Changing an antibody against a PRC-barrel domain protein

The starting design is an antibody Fv set against a PRC-barrel domain protein from Methanobrevibacter cuticularis. Every structure here is a computer model, and each verdict on whether a change strengthens, weakens or maintains binding is calculated too, with nothing measured.

The target sequence: MKASDLIGKDVIDGEGNTLGKVENLVIDEYSGVIKGIDVKEKPNLISSEVNPIIFRKINNITNIIKLKPEII

The starting heavy chain (HC) and light chain (LC): VH: EVQLVQSGAEVKKPGESLKISCQSSGYISARLYLGWVRQMPGKGLEWMGIIRVVKSKIRYSPSFQGQVTISADKSISTAYLQWSSLKASDTAMYYCVRKPRRPYVNGFAYWGQGTLVTVSS VL: AIQLTQSPSSLSASVGDRVTITCRASQGDDIDIAWYQQKPGKAPKLLIYDNDSLESGVPSRFSGSGSGTDFTLTISSLQPEDFATYYCQQTYENTLTFGGGTKVEIK

Structure prediction before any mutation:
């Protein structure tokens, strides 16, 4: 899978709610490892700012990115 | 601007009940998490539990399960910490804490001013 | 339950020193570590979340590192305002635990 294939995928939380779409990737510049994803939330939220979600929070990647359940 | 405003200091006797509160202002969402942290005099921080206010879903620290009750009133974005029978060992500062707006962050970005509870005969 | 061992319990250092504080979880993988600063009479302040992410408004001399069960808070050049007690916090399998704290004293 190419890194560019992640851009624009829907990001779904552990409860099945859509959080937004992948806007960009966060890379560790020394190792070249993808550290996380920048998710752009829907425009009708109070904030439309991109906020990184680290890769460890991802449960699986298909045509969508499903996140792990939140620890509450 | 998110702010956490806690109820005022309490002076109680052993055996009395108590309910303290924490109201969150600013950004409000279905992901509003409010929690409680105890700090006994001269001691470290102890997580007591957390509530997802809109869903009224509660997680207690094992050390505090059955010792306190956490509840919330989502209409005023307020969480509560409650004792049915206070002990002298409950004397401590109690901080209200909130997770940040950013999803999937487990740090407490917001802290209330603290509620000092003193239990003495 | 996960134990979170923080060391040292206290240290003395001079302004300008590099200070390192460690936090060790007794077990687990996929641990989220946060770091807090608490000054006397004040509520704690979040410095680092998700092991190495700097909270907004926190000076860049603070950094977090580590993986697995071993984590570190580093202050690259200690300043007078950094006199405080520092706590780590882990999140693992629906539990949150604080470390015992590290008191940083300036010589």
């Amino acid at each position: 899978m190419k890194a560019s294939d992640l851009i624009g995928k829907d990001v779904i939380d552990g409860e099945g709610n859509t959080l937004g779409k992948v806007e960009n990737l966060v890379i560790d510049e020394y190792s070249g490892v993808i550290k996380g994803i920048d998710v752009k939330e829907k425009p009708n939220l109070i904030s439309s700012e991109v906020n990184p979600i680290i890769f460890r929070k991802i449960n699986n990647i298909t045509n969508i990115i499903k996140l792990k359940p939140e620890i509450i | 601007e998110v702010q956490l405003v806690q109820s005022g200091a309490e002076v109680k006797k052993p055996g009395e009940s108590l309910k303290i509160s924490c109201q969150s202002s600013g950004y409000i969402s279905a992901r509003l998490y409010l929690g409680w942290v105890r700090q006994m005099p001269g001691k470290g921080l102890e997580w007591m539990g957390i509530i997802r206010v809109v869903k009224s879903k509660i997680r207690y620290s094992p050390s505090f399960q059955g010792q306190v009750t956490i509840s919330a009133d989502k209409s005023i974005s307020t969480a509560y910490l409650q004792w049915s029978s206070l002990k002298a060992s409950d004397t401590a500062m109690y901080y209200c804490v909130r997770k940040p707006r950013r999803p999937y962050v487990n740090g407490f970005a917001y802290w209330g001013q603290g509620t000092l509870v003193t239990v003495s005969s | 339950a996960i134990q979170l061992t923080q060391s040292p319990s206290s240290l003395s250092a001079s302004v300008g020193d590099r200070v390192t504080i460690t936090c060790r979880a007794s077990q687990g993988d996929d641990i989220d570590i946060a770091w807090y600063q608490q000054k006397p009479g004040k509520a704690p302040k979040l410095l680092i979340y998700d092991n190495d992410s700097l909270e907004s408004g926190v000076p860049s001399r603070f950094s977090g590192s580590g993986s697995g069960t071993d984590f570190t808070l580093t202050i690259s050049s200690l300043q007078p305002e950094d006199f405080a007690t520092y706590y780590c916090q882990q999140t693992y399998e629906n539990t949150l635990t604080f470390g015992g704290g590290t008191k940083v004293e300036i010589k």

Residues are numbered sequentially along each chain. HC Y104, in CDR-H3, lies against target D13, K57, L67, K68 and E70 and hydrogen bonds to the target backbone. HC Y33, I50 and R59 gather around the target's last residue, I72. Salt bridges join HC R31, R52 and K55 to the acidic target residues D13, E15 and E70, while LC D30, D32 and D50 pair with the basic patch of target R56, K57 and K68. Each mutant is made from the best design so far and compared with it.

The first mutant combines HC I28T and P103I with LC I31L and N94I, and is predicted to be beneficial. HC P103 only grazed the target, whereas isoleucine packs against target V50 and forms a backbone-to-backbone hydrogen bond with target E49. Proline has no amide hydrogen to donate, so replacing it may help the loop pair with this stretch. LC L31 gains a backbone hydrogen bond to target R56, while HC T28 and LC I94 make little or no contact. The credit can't be divided, and all four changes carry forward.

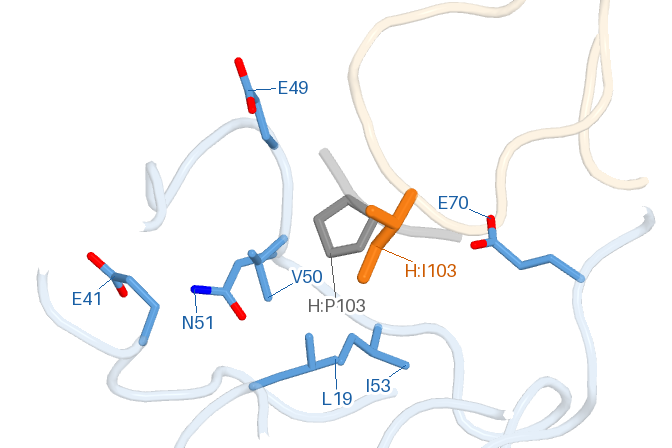
HC P103I near target E49, V50 and N51, with the old side chain gray, the new one orange and target residues blue. Here and below, any dashes link polar atoms that lie close in one sampled model; the text goes by what most predictions agree on, which may be fewer bonds.

HC K57I with LC I94N is predicted to be neutral. HC position 57 loses a faint touch on target I72, and LC position 94 skims target I71 with either side chain. Both seem peripheral, and neither change is kept.

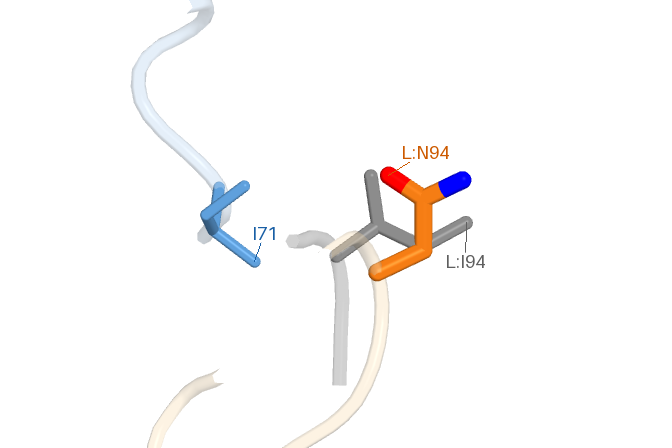
LC I94N beside target I71.

HC R52L, in CDR-H2, leaves computed binding about level. Leucine gives up the arginine's salt bridge to target E15 and most of its contact with target I72. That bridge appears dispensable, perhaps because exposed charges are nearly as well satisfied by water. The arginine stays.

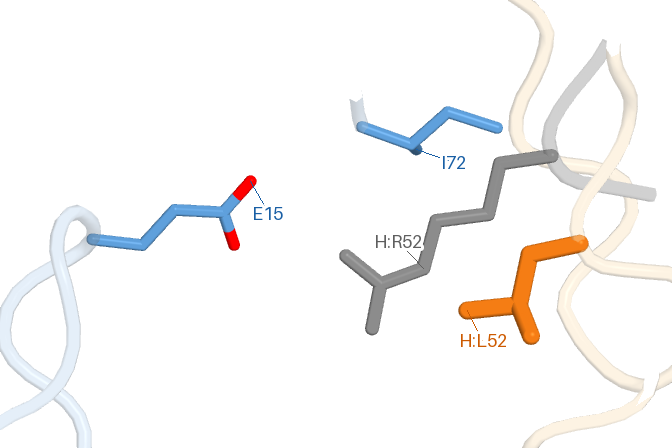
HC R52L with target E15 and I72.

With LC T95P, computed binding goes up. Neither residue makes steady contact with the target. Elsewhere LC D50 gains packing on target I54, but other contacts disappear, including a salt bridge from HC K99 to target E70, so the contacts don't explain the gain. Proline is common at this spot in kappa light chains and may steady CDR-L3. This becomes the best design so far.

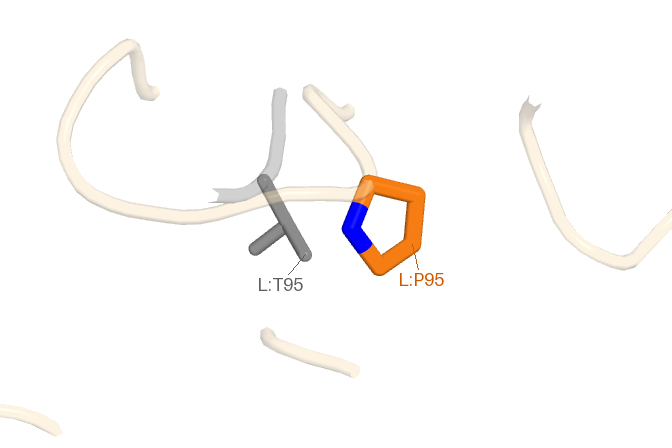
LC T95P, with no target residue close enough to be drawn.

For HC R101G and I103P together with LC T91S and I94N, the predicted effect is strongly negative. The returning proline packs on target L19 and loses the isoleucine's hold on target E49 and V50. HC G101 makes a backbone hydrogen bond to target E49 in place of the arginine's packing. LC S91 still just brushes target I71 and LC N94 bonds to that residue's backbone, but LC D30 loses its salt bridges to target R56 and K68. A reshaped CDR-H3 is a plausible cause, and the mutant is set aside.

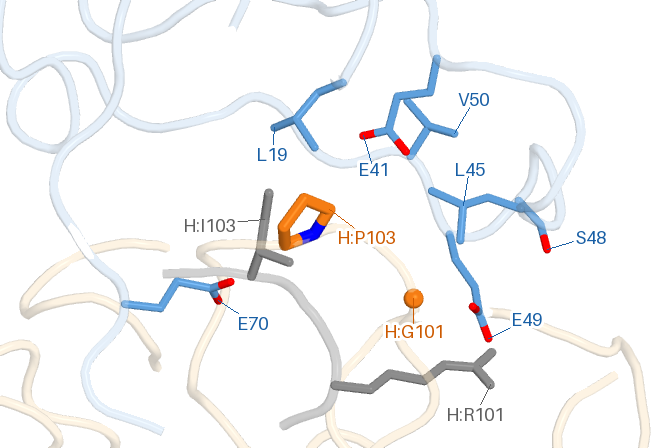
HC I103P and R101G near target L19, E49 and V50.

HC R31Y plus LC D50T is less likely to bind, by the model. The tyrosine packs on target E49 but forfeits the arginine's salt bridge to target E70. The threonine keeps the contact with target I54 but cannot pair with the charge of target R56, although LC D32 picks up that role. Either lost charge could be responsible, and both original residues remain.

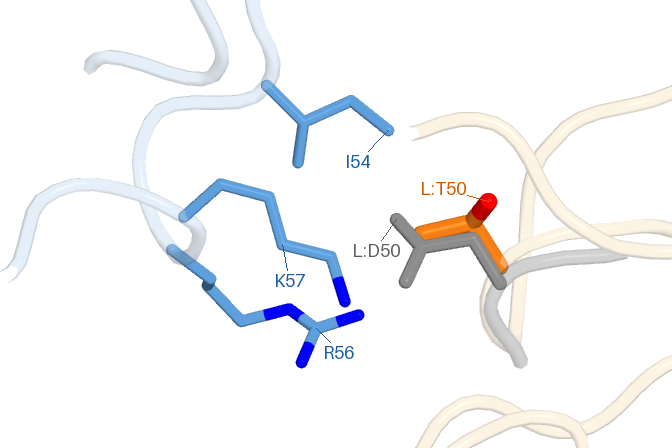
LC D50T with target I54, R56 and K57.

Rewriting the tip of CDR-H3 with HC R101S, R102Y, I103F and Y104I sends computed binding sharply down. The binder shifts on the target. HC Y104 had packed on target K57, L67, K68 and E70 and bonded to the backbone there, while isoleucine, with neither ring nor hydroxyl, finds no lasting contact. HC S101 and Y102 only skim target E49, and HC F103 moves over to target I53 and L67. The loop seems to have lost its anchoring, and the changes are dropped.

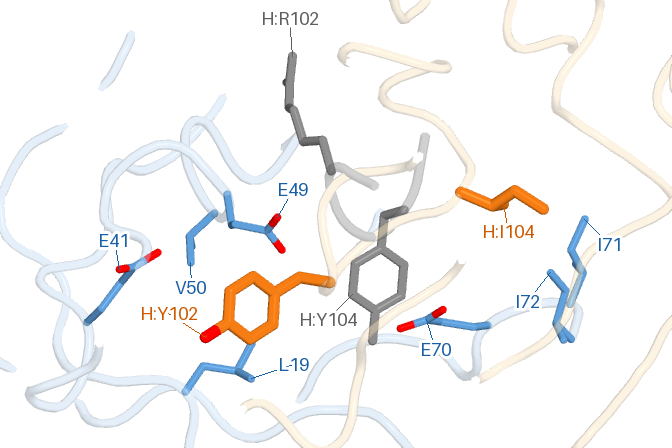
HC Y104I and R102Y near target E49, V50 and E70.

HC Y33I, R59Y, R102Y and I103H are together predicted to be strongly deleterious. Again the binder moves. HC I33 packs on target I72 without the tyrosine's hydrogen bond, and HC Y59 joins it there. HC Y102 leaves target E49 and P52 for E70, while HC H103 touches target V50 and L67 but lacks the backbone bond to E49. The new packing apparently can't make up for displacing CDR-H3, and nothing is retained.

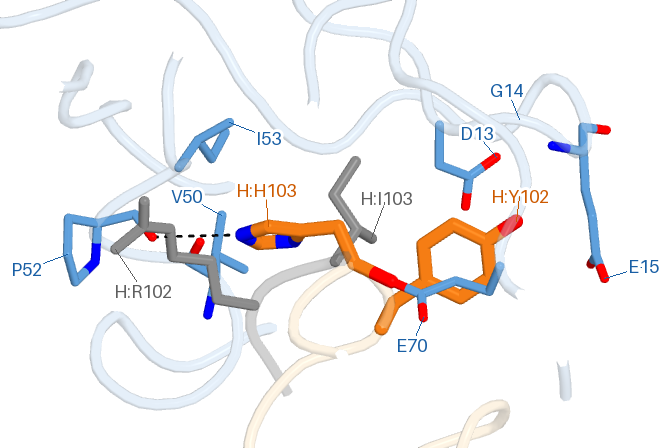
HC R102Y and I103H near target V50, P52 and E70, with the old binder laid onto the new pose.

The predicted effect of LC T91V is negligible. Valine is nearly the same shape as threonine, and both sit at the fringe of target I71, so the hydroxyl seems to matter little. Threonine is kept.

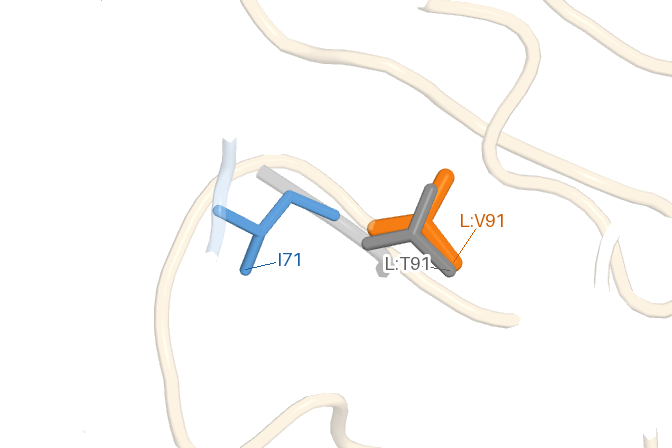
LC T91V next to target I71.

A mutant carrying HC A30P, I103F and N106S and LC I94N is much less likely to bind, by the model. HC F103 preserves the backbone bond to target E49 and the packing on V50, and also reaches target L19, so that bond alone is evidently not enough. The shorter HC S106 loses the asparagine's contact with target I71, and HC R101 comes off target E49. HC P30 makes no contact and LC N94 very little. No single cause stands out, and the best design so far stands.

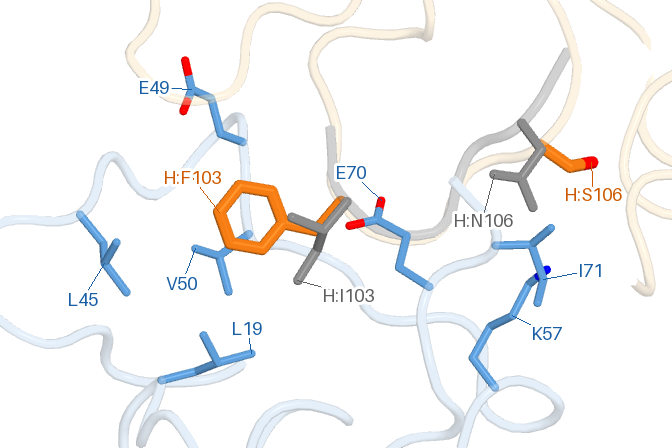
HC I103F and N106S with target L19, E49, V50 and I71.

Pairing HC Y33I with LC E55Q has a positive predicted effect. Isoleucine keeps a hydrophobic contact with target I72, and as the tyrosine's hydrogen bond to that backbone goes, HC R52 supplies one. HC Y27 also gains packing and a hydrogen bond with target E49. LC position 55 has no steady contact before or after, so any effect of removing its charge is probably indirect. Both changes carry forward. HC Y33I also appeared in a mutant that fared badly, a reminder that a group's result says little about each member.

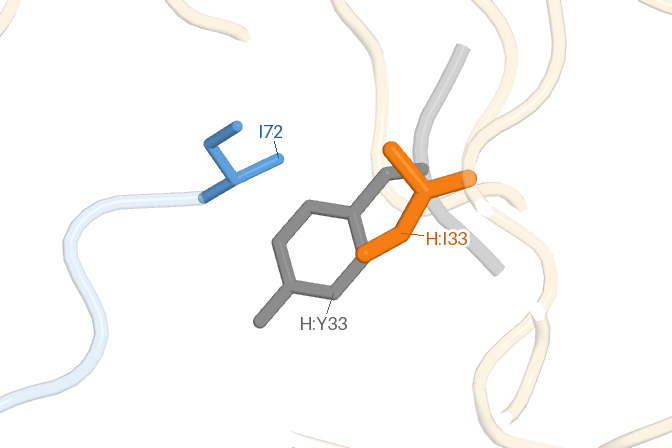
HC Y33I against target I72.

HC A30R makes no real difference to computed binding. Although this CDR-H1 position neighbors residues that reach the target, neither alanine nor arginine engages it. Alanine stays.

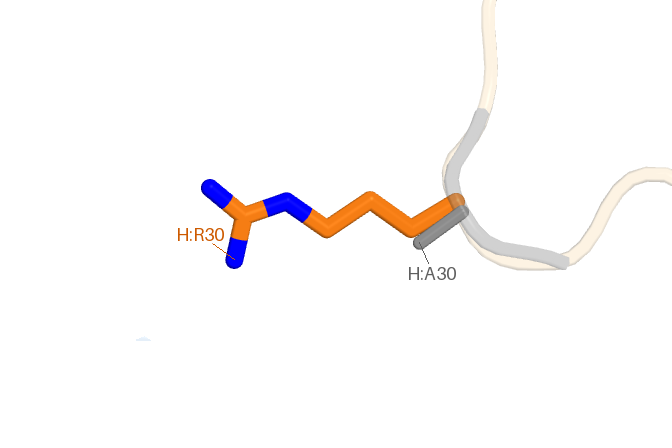
HC A30R, with no target residue within drawing range.

Computed binding goes down with HC Y27R and N106D plus LC L31A and D50S. HC R27 loses the tyrosine's grip on target E49. HC D106 trades packing on target I72 for a salt bridge to target K57, but lands close to target E70, where like charges should repel. LC S50 has a backbone hydrogen bond to target R56 instead of a salt bridge, and no longer packs on target I54. LC A31 keeps its backbone bond to target R56, which needs no particular side chain. The losses seem to outweigh the new bridge, and the mutant is discarded.

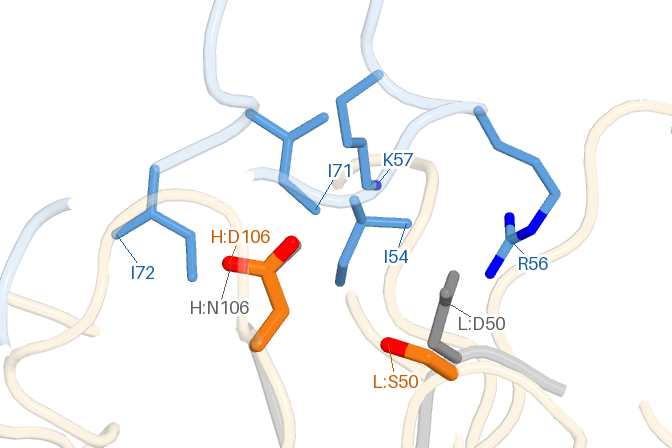
LC D50S and HC N106D with target I54, R56, K57 and I72.

HC P100A, R101T, I103F and N106S, all in CDR-H3, have a large negative predicted effect. The binder settles differently, with HC F103 against target L19 and E41 instead of E49, V50 and E70. HC T101 hydrogen bonds to target E49 and HC A100 grazes it, but HC Y27 and S29 let go of that residue, and HC S106 no longer reaches target I72. The fresh hydrogen bonds seem a poor exchange for the old arrangement, and none of the changes is kept.

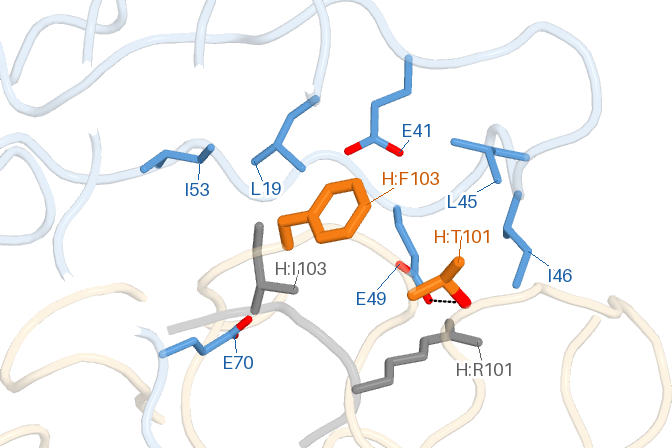
HC I103F and R101T near target L19, E41 and E49.

The combination of HC K99A, R102L and N106Y with LC D32S is predicted to be highly deleterious. In a shifted pose, HC L102 lies on target L67 and E70, while HC Y106 takes over the arginine's place at target P52. Positions HC 99 and 106 thus both leave target I72, and HC I103 loses target E49 and V50. LC S32 cannot replace the aspartate's salt bridge to target K57. With so much disturbed the blame can't be placed, and the best design so far is unchanged.

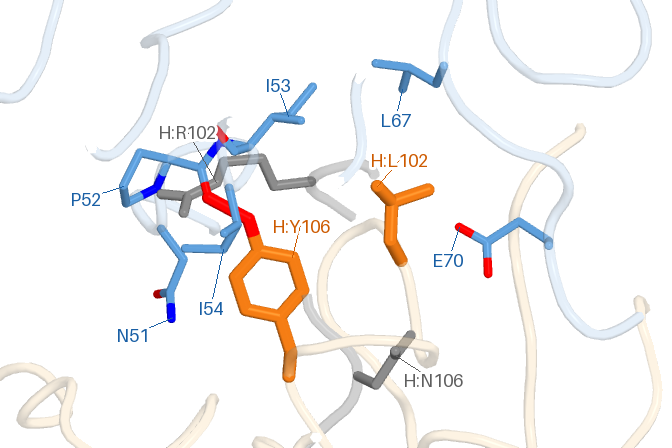
HC R102L and N106Y near target P52, L67 and E70, with the old binder overlaid on the new pose.

On its own, HC P100A is predicted to be neutral. Neither side chain holds the target, and nearby loop contacts are only reshuffled. This suggests that the earlier mutant containing it suffered mainly from its other changes. Proline remains.

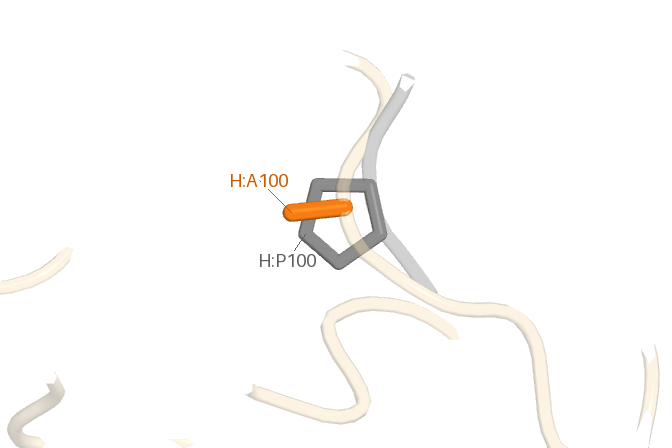
HC P100A, with no target residue near enough to show.

With HC R101Q, I103T and Y104Q and LC D30A, computed binding falls steeply. The pose changes. HC Q104 keeps backbone bonds and still touches target K57 and E70, but lacks the ring's packing on target L67 and K68. HC T103 leaves target E49 and V50 and meets L19, while HC Q101 packs on target L45 and makes a backbone bond to E49. LC A30 gives up the salt bridges to target R56 and K68. Lost hydrophobic surface and lost charge may both contribute, and the mutant is not taken forward.

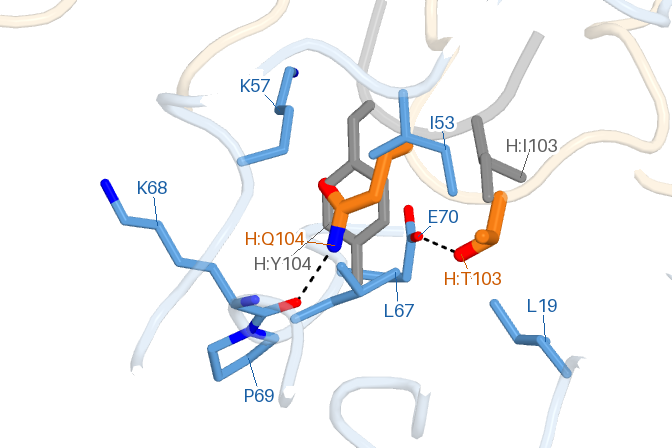
HC Y104Q and I103T with target L19, K57, L67, K68 and E70.

The best design overall is the one reached with HC Y33I and LC E55Q, which also carries HC I28T and P103I and LC I31L, N94I and T95P. It is predicted to bind far better than the start, with moderate confidence in the modelled interface.

Its sequence: VH: EVQLVQSGAEVKKPGESLKISCQSSGYTSARLILGWVRQMPGKGLEWMGIIRVVKSKIRYSPSFQGQVTISADKSISTAYLQWSSLKASDTAMYYCVRKPRRIYVNGFAYWGQGTLVTVSS VL: AIQLTQSPSSLSASVGDRVTITCRASQGDDLDIAWYQQKPGKAPKLLIYDNDSLQSGVPSRFSGSGSGTDFTLTISSLQPEDFATYYCQQTYEIPLTFGGGTKVEIK

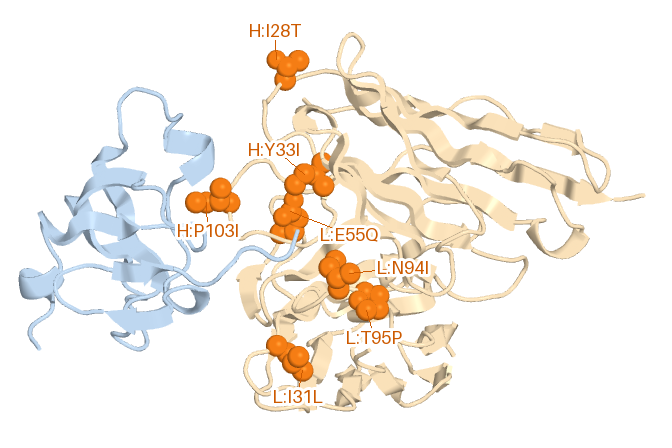
The final complex, with the target pale blue, the binder pale orange and side chains that differ from the start as orange spheres.

The predictions favor a binder centered on CDR-H3: isoleucine at HC 103 against target E49 and V50, tyrosine at HC 104 across target K57, L67, K68 and E70, and arginines at HC 101 and 102 along target E49 to P52. Around that core they favor hydrophobic packing on target I72 from HC I33, HC I50 and LC L96, with a neutral asparagine at HC 106. Hydrogen-bonding side chains at HC 27 and 29 suit target E49, and arginine at HC 31 suits target E70. Aspartates at LC 30, 32 and 50 complement target R56, K57 and K68, and proline is favored at LC 95 despite making no contact.

The predictions argue against rewriting several CDR-H3 residues at once, stripping the LC acids or placing an acid beside target E70, though this evidence comes from combined changes. There appears to be more freedom at HC 30, 52, 57 and 100 and LC 91 and 94, where substitutions could be made with little effect on computed binding.